The target is the sporulation protein YabP from Bacillota.

Target sequence: MQEILHSLTIEQQKSITVTGIESVASFSESQIALSLAGSNVKLYVTGSGLKITGFSKTSGTFTATGSVSGVRYGGKSLKAKLFK

Starting nanobody, numbered sequentially along its chain: QVQLVESGGGVVQPGRSLRLSCAASGSTSRIVLMGWYRQAPGKQRELVASILIAADLINYADSVKGRFTISRDNSKNTMYLQMNSLKPEDTAVYYCYARVPESDNPLRPGAIDYWGQGTQVTVSS

Folding the sequences together gives this model.
Amino acid sequence: MQEILHSLTIEQQKSITVTGIESVASFSESQIALSLAGSNVKLYVTGSGLKITGFSKTSGTFTATGSVSGVRYGGKSLKAKLFK
Amino acid sequence: QVQLVESGGGVVQPGRSLRLSCAASGSTSRIVLMGWYRQAPGKQRELVASILIAADLINYADSVKGRFTISRDNSKNTMYLQMNSLKPEDTAVYYCYARVPESDNPLRPGAIDYWGQGTQVTVSS
Repeated sequence: MQEILHSLTIEQQKSITVTGIESVASFSESQIALSLAGSNVKLYVTGSGLKITGFSKTSGTFTATGSVSGVRYGGKSLKAKLFK
Repeated sequence: QVQLVESGGGVVQPGRSLRLSCAASGSTSRIVLMGWYRQAPGKQRELVASILIAADLINYADSVKGRFTISRDNSKNTMYLQMNSLKPEDTAVYYCYARVPESDNPLRPGAIDYWGQGTQVTVSS
């Protein structure tokens, strides 16, 4: 079994680069949700004027620019409820 | 280098439909996003709809949801905007756009937007 690592880099609160993603789950100028590879966890990027500038499903890489105000991990609680 | 040519605009009565086309040429394999913006006289250019290509994920402006549908040809070189139930407030120049990363390095966040010259849509009674 291969461990799938992800990484996140935010530069100057103006850009974000994420590796180890499976896909983009949703996007808008205020929030982008990323599905992490090998996980049910989503990474949420919040901000304003968010502009996706790159996404590769093959390499699992994502980039965006804009005013980045926060990031959080989420999504696990819904899956836990469904498996009770 | 990407070139975009819009077509399909025109003058129609309220409640009717139009279908816009955007033909892309040049270095199209690296396009990350395609979509439509519109600009009415005296107003700022606003997003209408966009497709994140590799995810097949679509985003619509609230003002057009349920009336407009964005799609692409299987060839990946032509994008469409089906505009149903047109209203006078949809009157604008419609621009297609394509976004391409500035660098082959997937970790660099820079991108360039390419724009068509626009096609006029006029909805009047």

All structures and binding outcomes here come from computer prediction, and none has been measured in an assay.

Problem: The binder's Leu33, in CDR1, rests against the target's Phe27 and Ile52. What is the predicted verdict on phenylalanine in place of Leu33?

Solution: Detrimental, so the starting design remains the parent, the design each step builds on and is compared with. The ring keeps target Phe27 but loses Ile52. Binder Leu52 also leaves target Phe55, and binder Leu107 loses its backbone hydrogen bond to target Thr17. The bulkier group probably nudges the binder out of position.

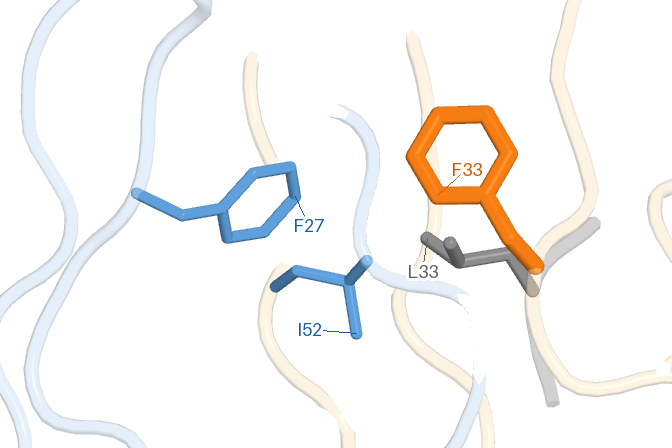
Phenylalanine in place of Leu33, with the old side chain gray, the new one orange and target Phe27 and Ile52 blue. Dashes in these pictures mark polar contacts in a single prediction; the description keeps to bonds found in a majority of the models.

Problem: In CDR2, binder Leu52 sits against the target's hydrophobic Val24, Phe27, Ile52 and Phe55. What happens to predicted binding with valine in place of Leu52?

Solution: It gets much weaker, and the parent stays. The variant cannot be placed reliably on the target. Valine is just as nonpolar, but is shorter and branches nearer the backbone, so it probably fits this patch poorly.

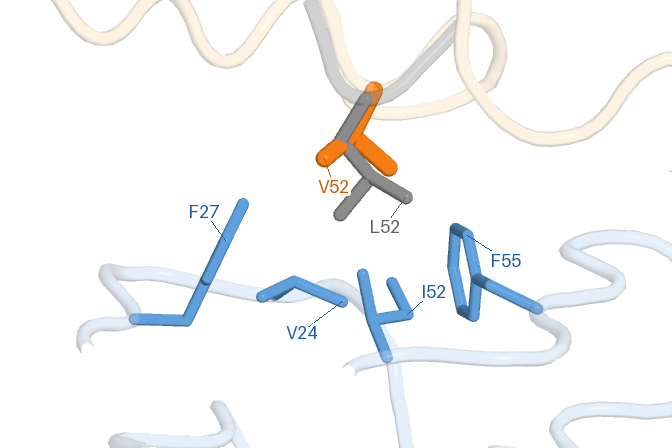
Valine in place of Leu52, with target Val24, Phe27, Ile52 and Phe55.

Problem: Binder Asp113, in CDR3, forms a salt bridge with target Lys51. What is the expected affinity change with tryptophan in place of Asp113?

Solution: A large decrease, so the change is dropped. No trustworthy arrangement of the complex emerges. Tryptophan cannot make the salt bridge and needs far more room, and either could be responsible.

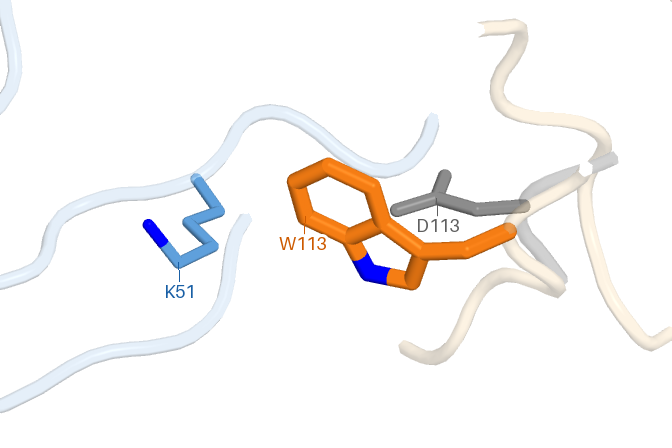
Tryptophan in place of Asp113, with target Lys51.

Problem: Binder Leu33 offers a nonpolar surface to target Phe27 and Ile52. How would glutamine in place of Leu33 alter the modelled interaction?

Solution: It likely wouldn't, and leucine stays. Glutamine only grazes those residues, while binder Tyr37 gains a hydrogen bond to target Glu29. That bond may compensate, or close packing from position 33 may not be essential.

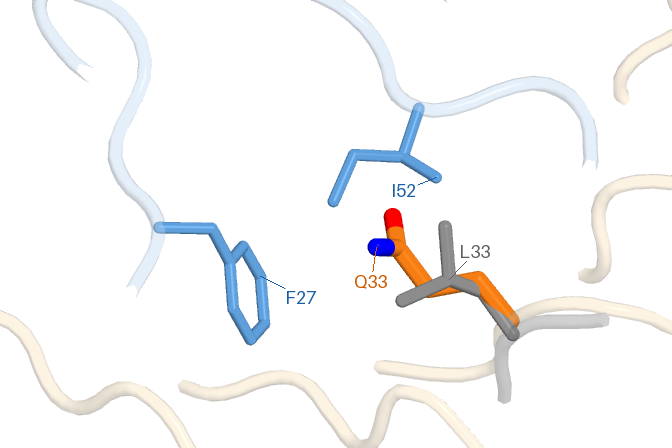
Glutamine in place of Leu33, with target Phe27 and Ile52.

Problem: Binder Asp104, in CDR3, makes no lasting contact with the target. What's the likely effect of proline in place of Asp104?

Solution: A predicted gain in binding, and this variant becomes the parent. Proline makes no lasting contact either, so contacts do not explain the gain. Its ring restricts the backbone and may help hold CDR3 in a useful shape, though removing the charge could also matter.

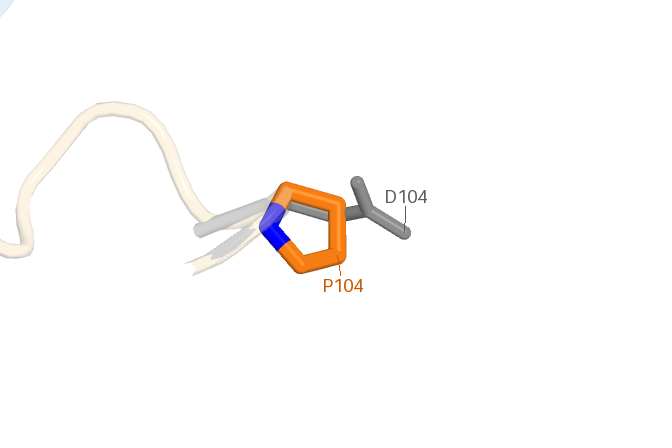
Proline in place of Asp104, with no target residue near enough to draw.

Problem: Binder Pro106, also in CDR3, only brushes target Ser59, Thr61 and Thr63. With glycine in place of Pro106, is the variant predicted to out-bind the parent?

Solution: No, it falls short and is set aside. Glycine just skims target Thr63. The neighboring binder Leu107 loses its backbone hydrogen bond to target Thr17 and its packing against Thr17 and Thr61. Proline's rigidity probably keeps that neighbor in place.

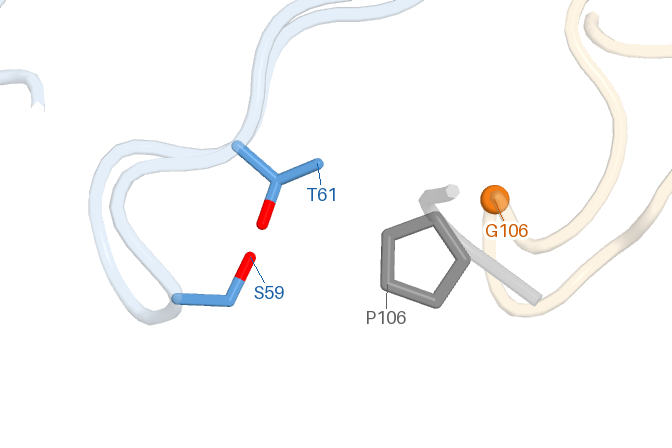
Glycine in place of Pro106, with target Ser59 and Thr61.

Problem: Binder Leu57, in CDR2, lies along the target strand from Val24 through Phe27. What is the predicted verdict on isoleucine in place of Leu57?

Solution: Neutral, and the parent is unchanged. Isoleucine retains only target Phe27. Binder Arg99 also loses its packing against target Thr53, and binder Pro109 its backbone hydrogen bond to the same residue. The contacts do not explain the tie, though touching Phe27 may be what counts most here.

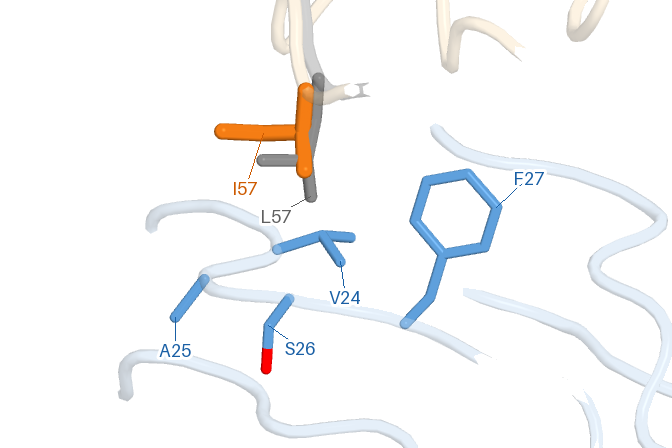
Isoleucine in place of Leu57, with target Val24, Ala25, Ser26 and Phe27.

Problem: Binder Leu107, in CDR3, leans on target Thr17 and Thr61, and its backbone hydrogen-bonds to Thr17. What happens to predicted binding with asparagine in place of Leu107?

Solution: It gets weaker, so leucine is kept. Asparagine holds no stable contact, and even the backbone bond goes. Threonine has a methyl group as well as a hydroxyl, and nonpolar packing against these threonines probably steadies the binder's backbone for bonding.

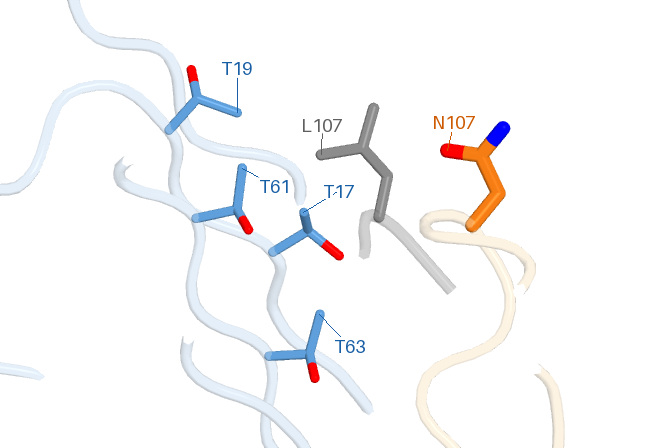
Asparagine in place of Leu107, with target Thr17, Thr19, Thr61 and Thr63.

Problem: Binder Leu52 meets target Val24, Phe27, Ile52 and Phe55, while binder Leu107 meets target Thr17 and Thr61. What is the expected affinity change with phenylalanine in place of Leu52 and isoleucine in place of Leu107?

Solution: A large decrease, and neither change is kept. The binder's position becomes uncertain. The ring may crowd the hydrophobic patch, or isoleucine may sit badly on the threonines, but this step cannot separate the two.

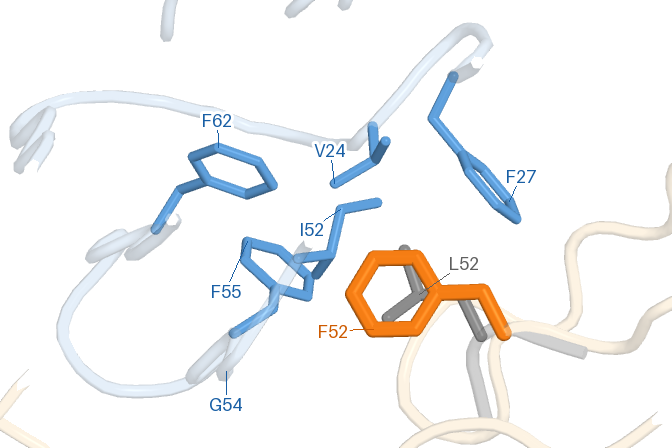
Phenylalanine in place of Leu52, with target Val24, Phe27, Ile52, Gly54, Phe55 and Phe62.

Problem: Binder Pro106 lightly touches target Ser59, Thr61 and Thr63. How would arginine in place of Pro106 alter the modelled interaction?

Solution: It would weaken it, so proline stays. Arginine makes only glancing contact with target Phe55, Ser56, Thr61 and Thr63. Binder Leu107 again loses its bond to target Thr17, while binder Arg99 slips off target Thr53 and binder Pro109 off target Thr63. Since both glycine and arginine disturb other CDR3 contacts, proline seems to matter for the loop's shape.

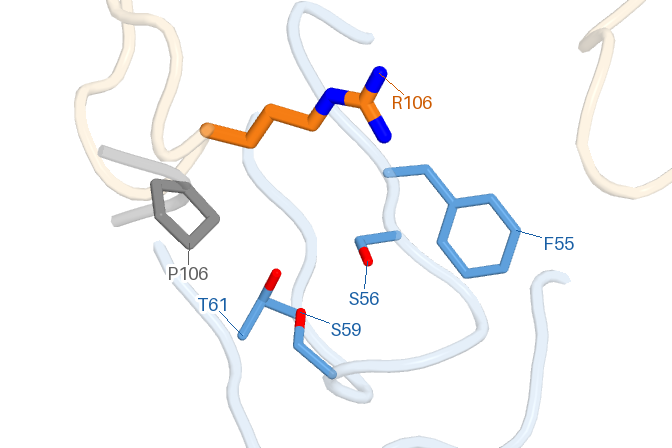
Arginine in place of Pro106, with target Phe55, Ser56, Ser59 and Thr61.

Problem: In CDR2, binder Ala55 rests on target Phe55, and binder Ile58 grazes target Phe27. What's the likely effect of leucine in place of Ala55 together with threonine in place of Ile58?

Solution: A predicted gain in binding, and the new parent carries both. Leucine reaches target Val24 as well as Phe55, while threonine still only grazes Phe27. Binder Leu47, Ser50 and Asn59 gain packing against target Glu29, Phe27 and Ser28, respectively. Fuller cover of the hydrophobic patch is a plausible reason, but neither change can be credited alone.

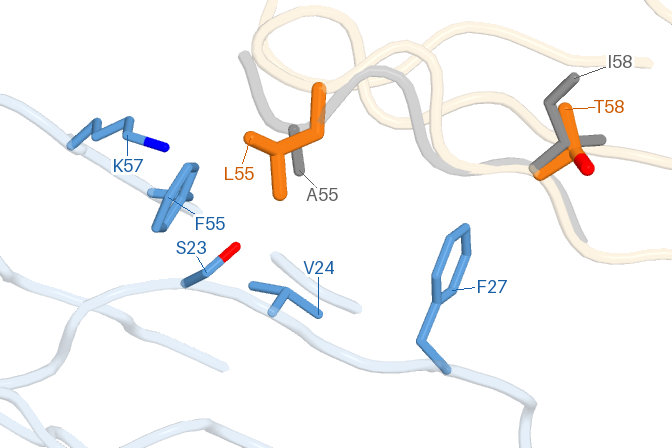
Leucine in place of Ala55 and threonine in place of Ile58, with target Ser23, Val24, Phe27, Phe55 and Lys57.

Problem: Binder Ala111, in CDR3, sits against target Thr53. With serine in place of Ala111, is the variant predicted to out-bind the parent?

Solution: No, it ties, and alanine stays. Serine keeps the same contact, probably because it is nearly as small and its uncharged hydroxyl is acceptable beside a threonine.

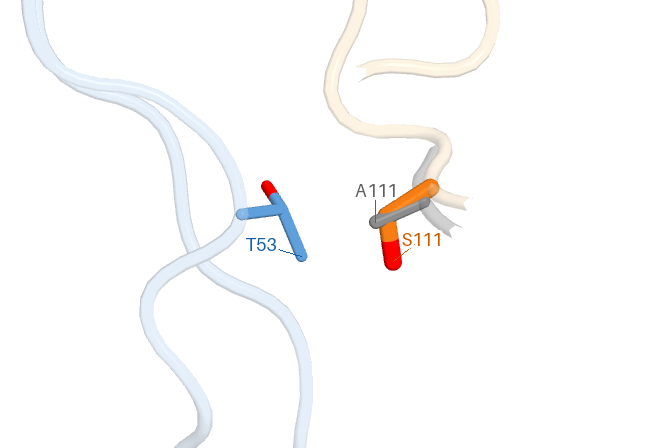
Serine in place of Ala111, with target Thr53.

Problem: Binder Leu33 still contacts target Phe27 and Ile52. What is the predicted verdict on valine in place of Leu33?

Solution: Beneficial, and this becomes the parent. Valine keeps target Ile52 and gives up Phe27, which CDR2 already covers. With phenylalanine worse and glutamine level on an earlier parent, the pattern suggests a tight space that suits a compact nonpolar side chain.

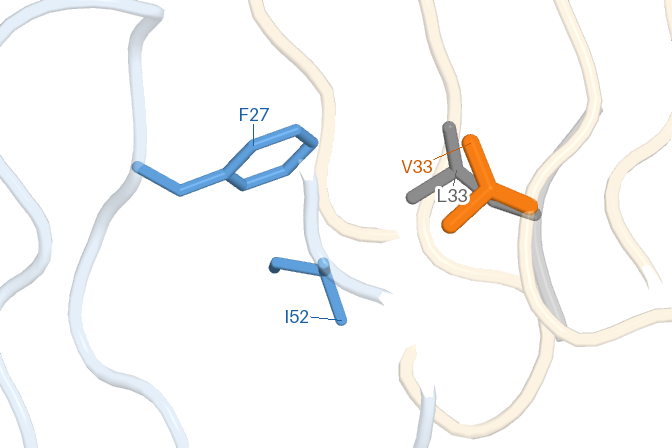
Valine in place of Leu33, with target Phe27 and Ile52.

Problem: Binder Arg99, in CDR3, lies against target Lys51 and Thr53 and hydrogen-bonds to the backbone of target Ile52, despite sharing Lys51's positive charge. What happens to predicted binding with lysine in place of Arg99?

Solution: It gets much weaker, so arginine is retained. The prediction no longer settles on a dependable complex. Lysine keeps the potential repulsion but lacks arginine's reach and flat guanidinium group, which probably supply the right geometry for the backbone bond.

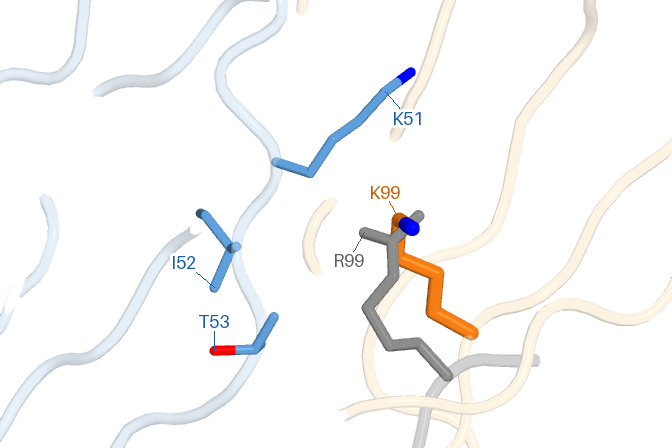
Lysine in place of Arg99, with target Lys51, Ile52 and Thr53.

Problem: Binder Leu52 remains among target Val24, Phe27, Ile52 and Phe55. What is the expected affinity change with alanine in place of Leu52?

Solution: A large decrease, and the parent stands. As with valine, the binder cannot be reliably positioned. A lone methyl group probably leaves a hollow in the hydrophobic contact that leucine fills.

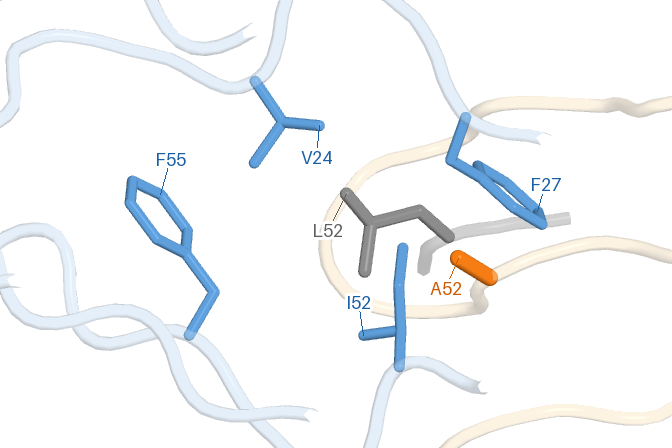
Alanine in place of Leu52, with target Val24, Phe27, Ile52 and Phe55.

Problem: Binder Ala111 presents its methyl group to target Thr53. How would glutamate in place of Ala111 alter the modelled interaction?

Solution: It would weaken it greatly, so the change is discarded. There is no dependable structure to read contacts from. Given that serine is tolerated, glutamate may be too long for the space, or its charge may be costly to bury.

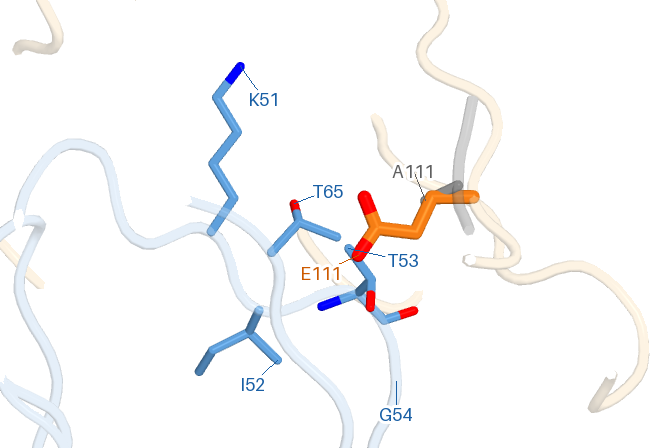
Glutamate in place of Ala111, overlaid on the parent's pose, with target Lys51, Ile52, Thr53, Gly54 and Thr65.

Problem: Binder Arg108, in CDR3, makes only faint contact with target Thr63. What's the likely effect of serine in place of Arg108?

Solution: No real change in predicted binding, and arginine stays. Serine touches target Thr63 just as faintly, suggesting that neither length nor charge contributes much here.

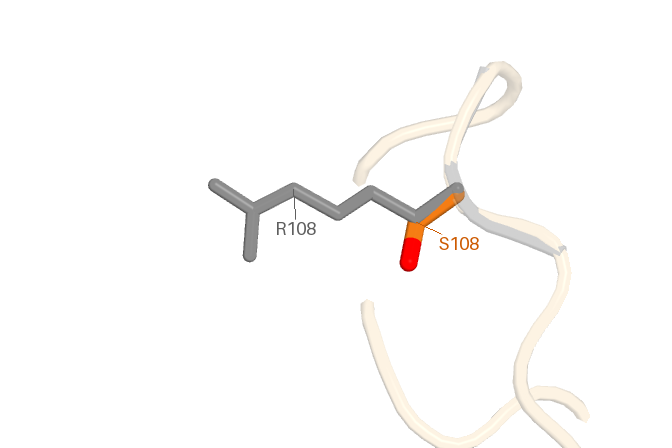
Serine in place of Arg108, with no target residue near enough to draw.

Problem: Binder Leu107 rests on target Thr17 and Thr61, with a backbone bond to Thr17. Binder Pro109 rests on target Ser15 and Thr63, with a backbone bond to Thr53. With glutamine in place of Leu107 and histidine in place of Pro109, is the variant predicted to out-bind the parent?

Solution: No, it falls short, and both changes are dropped. Histidine keeps proline's contacts and adds hydrogen bonds to target Thr17 and the backbone of target Ile16, but glutamine makes no lasting contact. This echoes asparagine at 107 and suggests that the new bonds cannot offset losing leucine, although histidine's own effect is unknown.

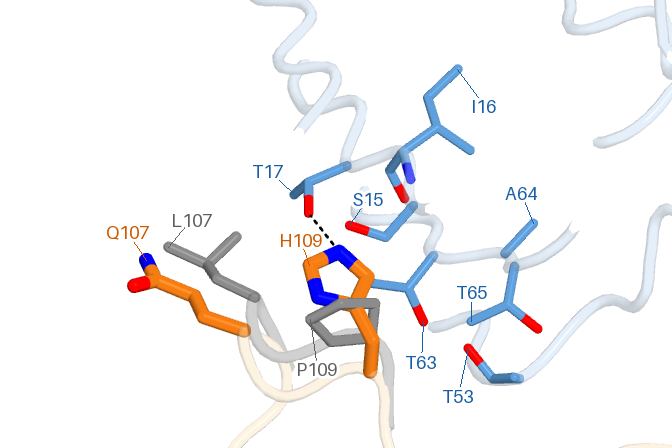
Glutamine in place of Leu107 and histidine in place of Pro109, with target Ser15, Ile16, Thr17, Thr53, Thr63, Ala64 and Thr65.

The best design overall has valine in place of Leu33, leucine in place of Ala55, threonine in place of Ile58 and proline in place of Asp104. It is predicted to bind far better than the starting nanobody, with a confidently modelled interface.

Final sequence: QVQLVESGGGVVQPGRSLRLSCAASGSTSRIVVMGWYRQAPGKQRELVASILIALDLTNYADSVKGRFTISRDNSKNTMYLQMNSLKPEDTAVYYCYARVPESPNPLRPGAIDYWGQGTQVTVSS

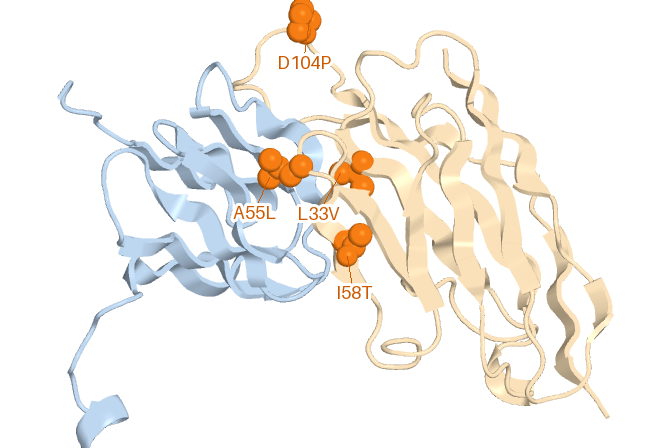
The final complex, with the target pale blue, the binder pale orange and the side chains that differ from the start as orange spheres.

Against YabP, the predictions favor nonpolar cover for the target's Val24, Phe27, Ile52 and Phe55. Binder Leu52 is central, flanked by Ala54, Leu55 and Leu57, with compact valine preferred at 33. Around target Lys51 to Thr53, they favor binder Arg99 for its bond to the target backbone, Asp113 over a bulky aromatic, and a small uncharged residue at 111. Target Thr17 and Thr61 appear to want leucine at binder 107, in a loop probably shaped by prolines at 104 and 106, with Pro109 reaching target Ser15, Thr53 and Thr63. Binder 108 looks permissive, and isoleucine is tolerated at 57.

On the binder, the predictions argue against shortening Leu52, an aromatic ring at 33, lysine at 99, a polar amide at 107, glutamate at 111 and giving up Pro106.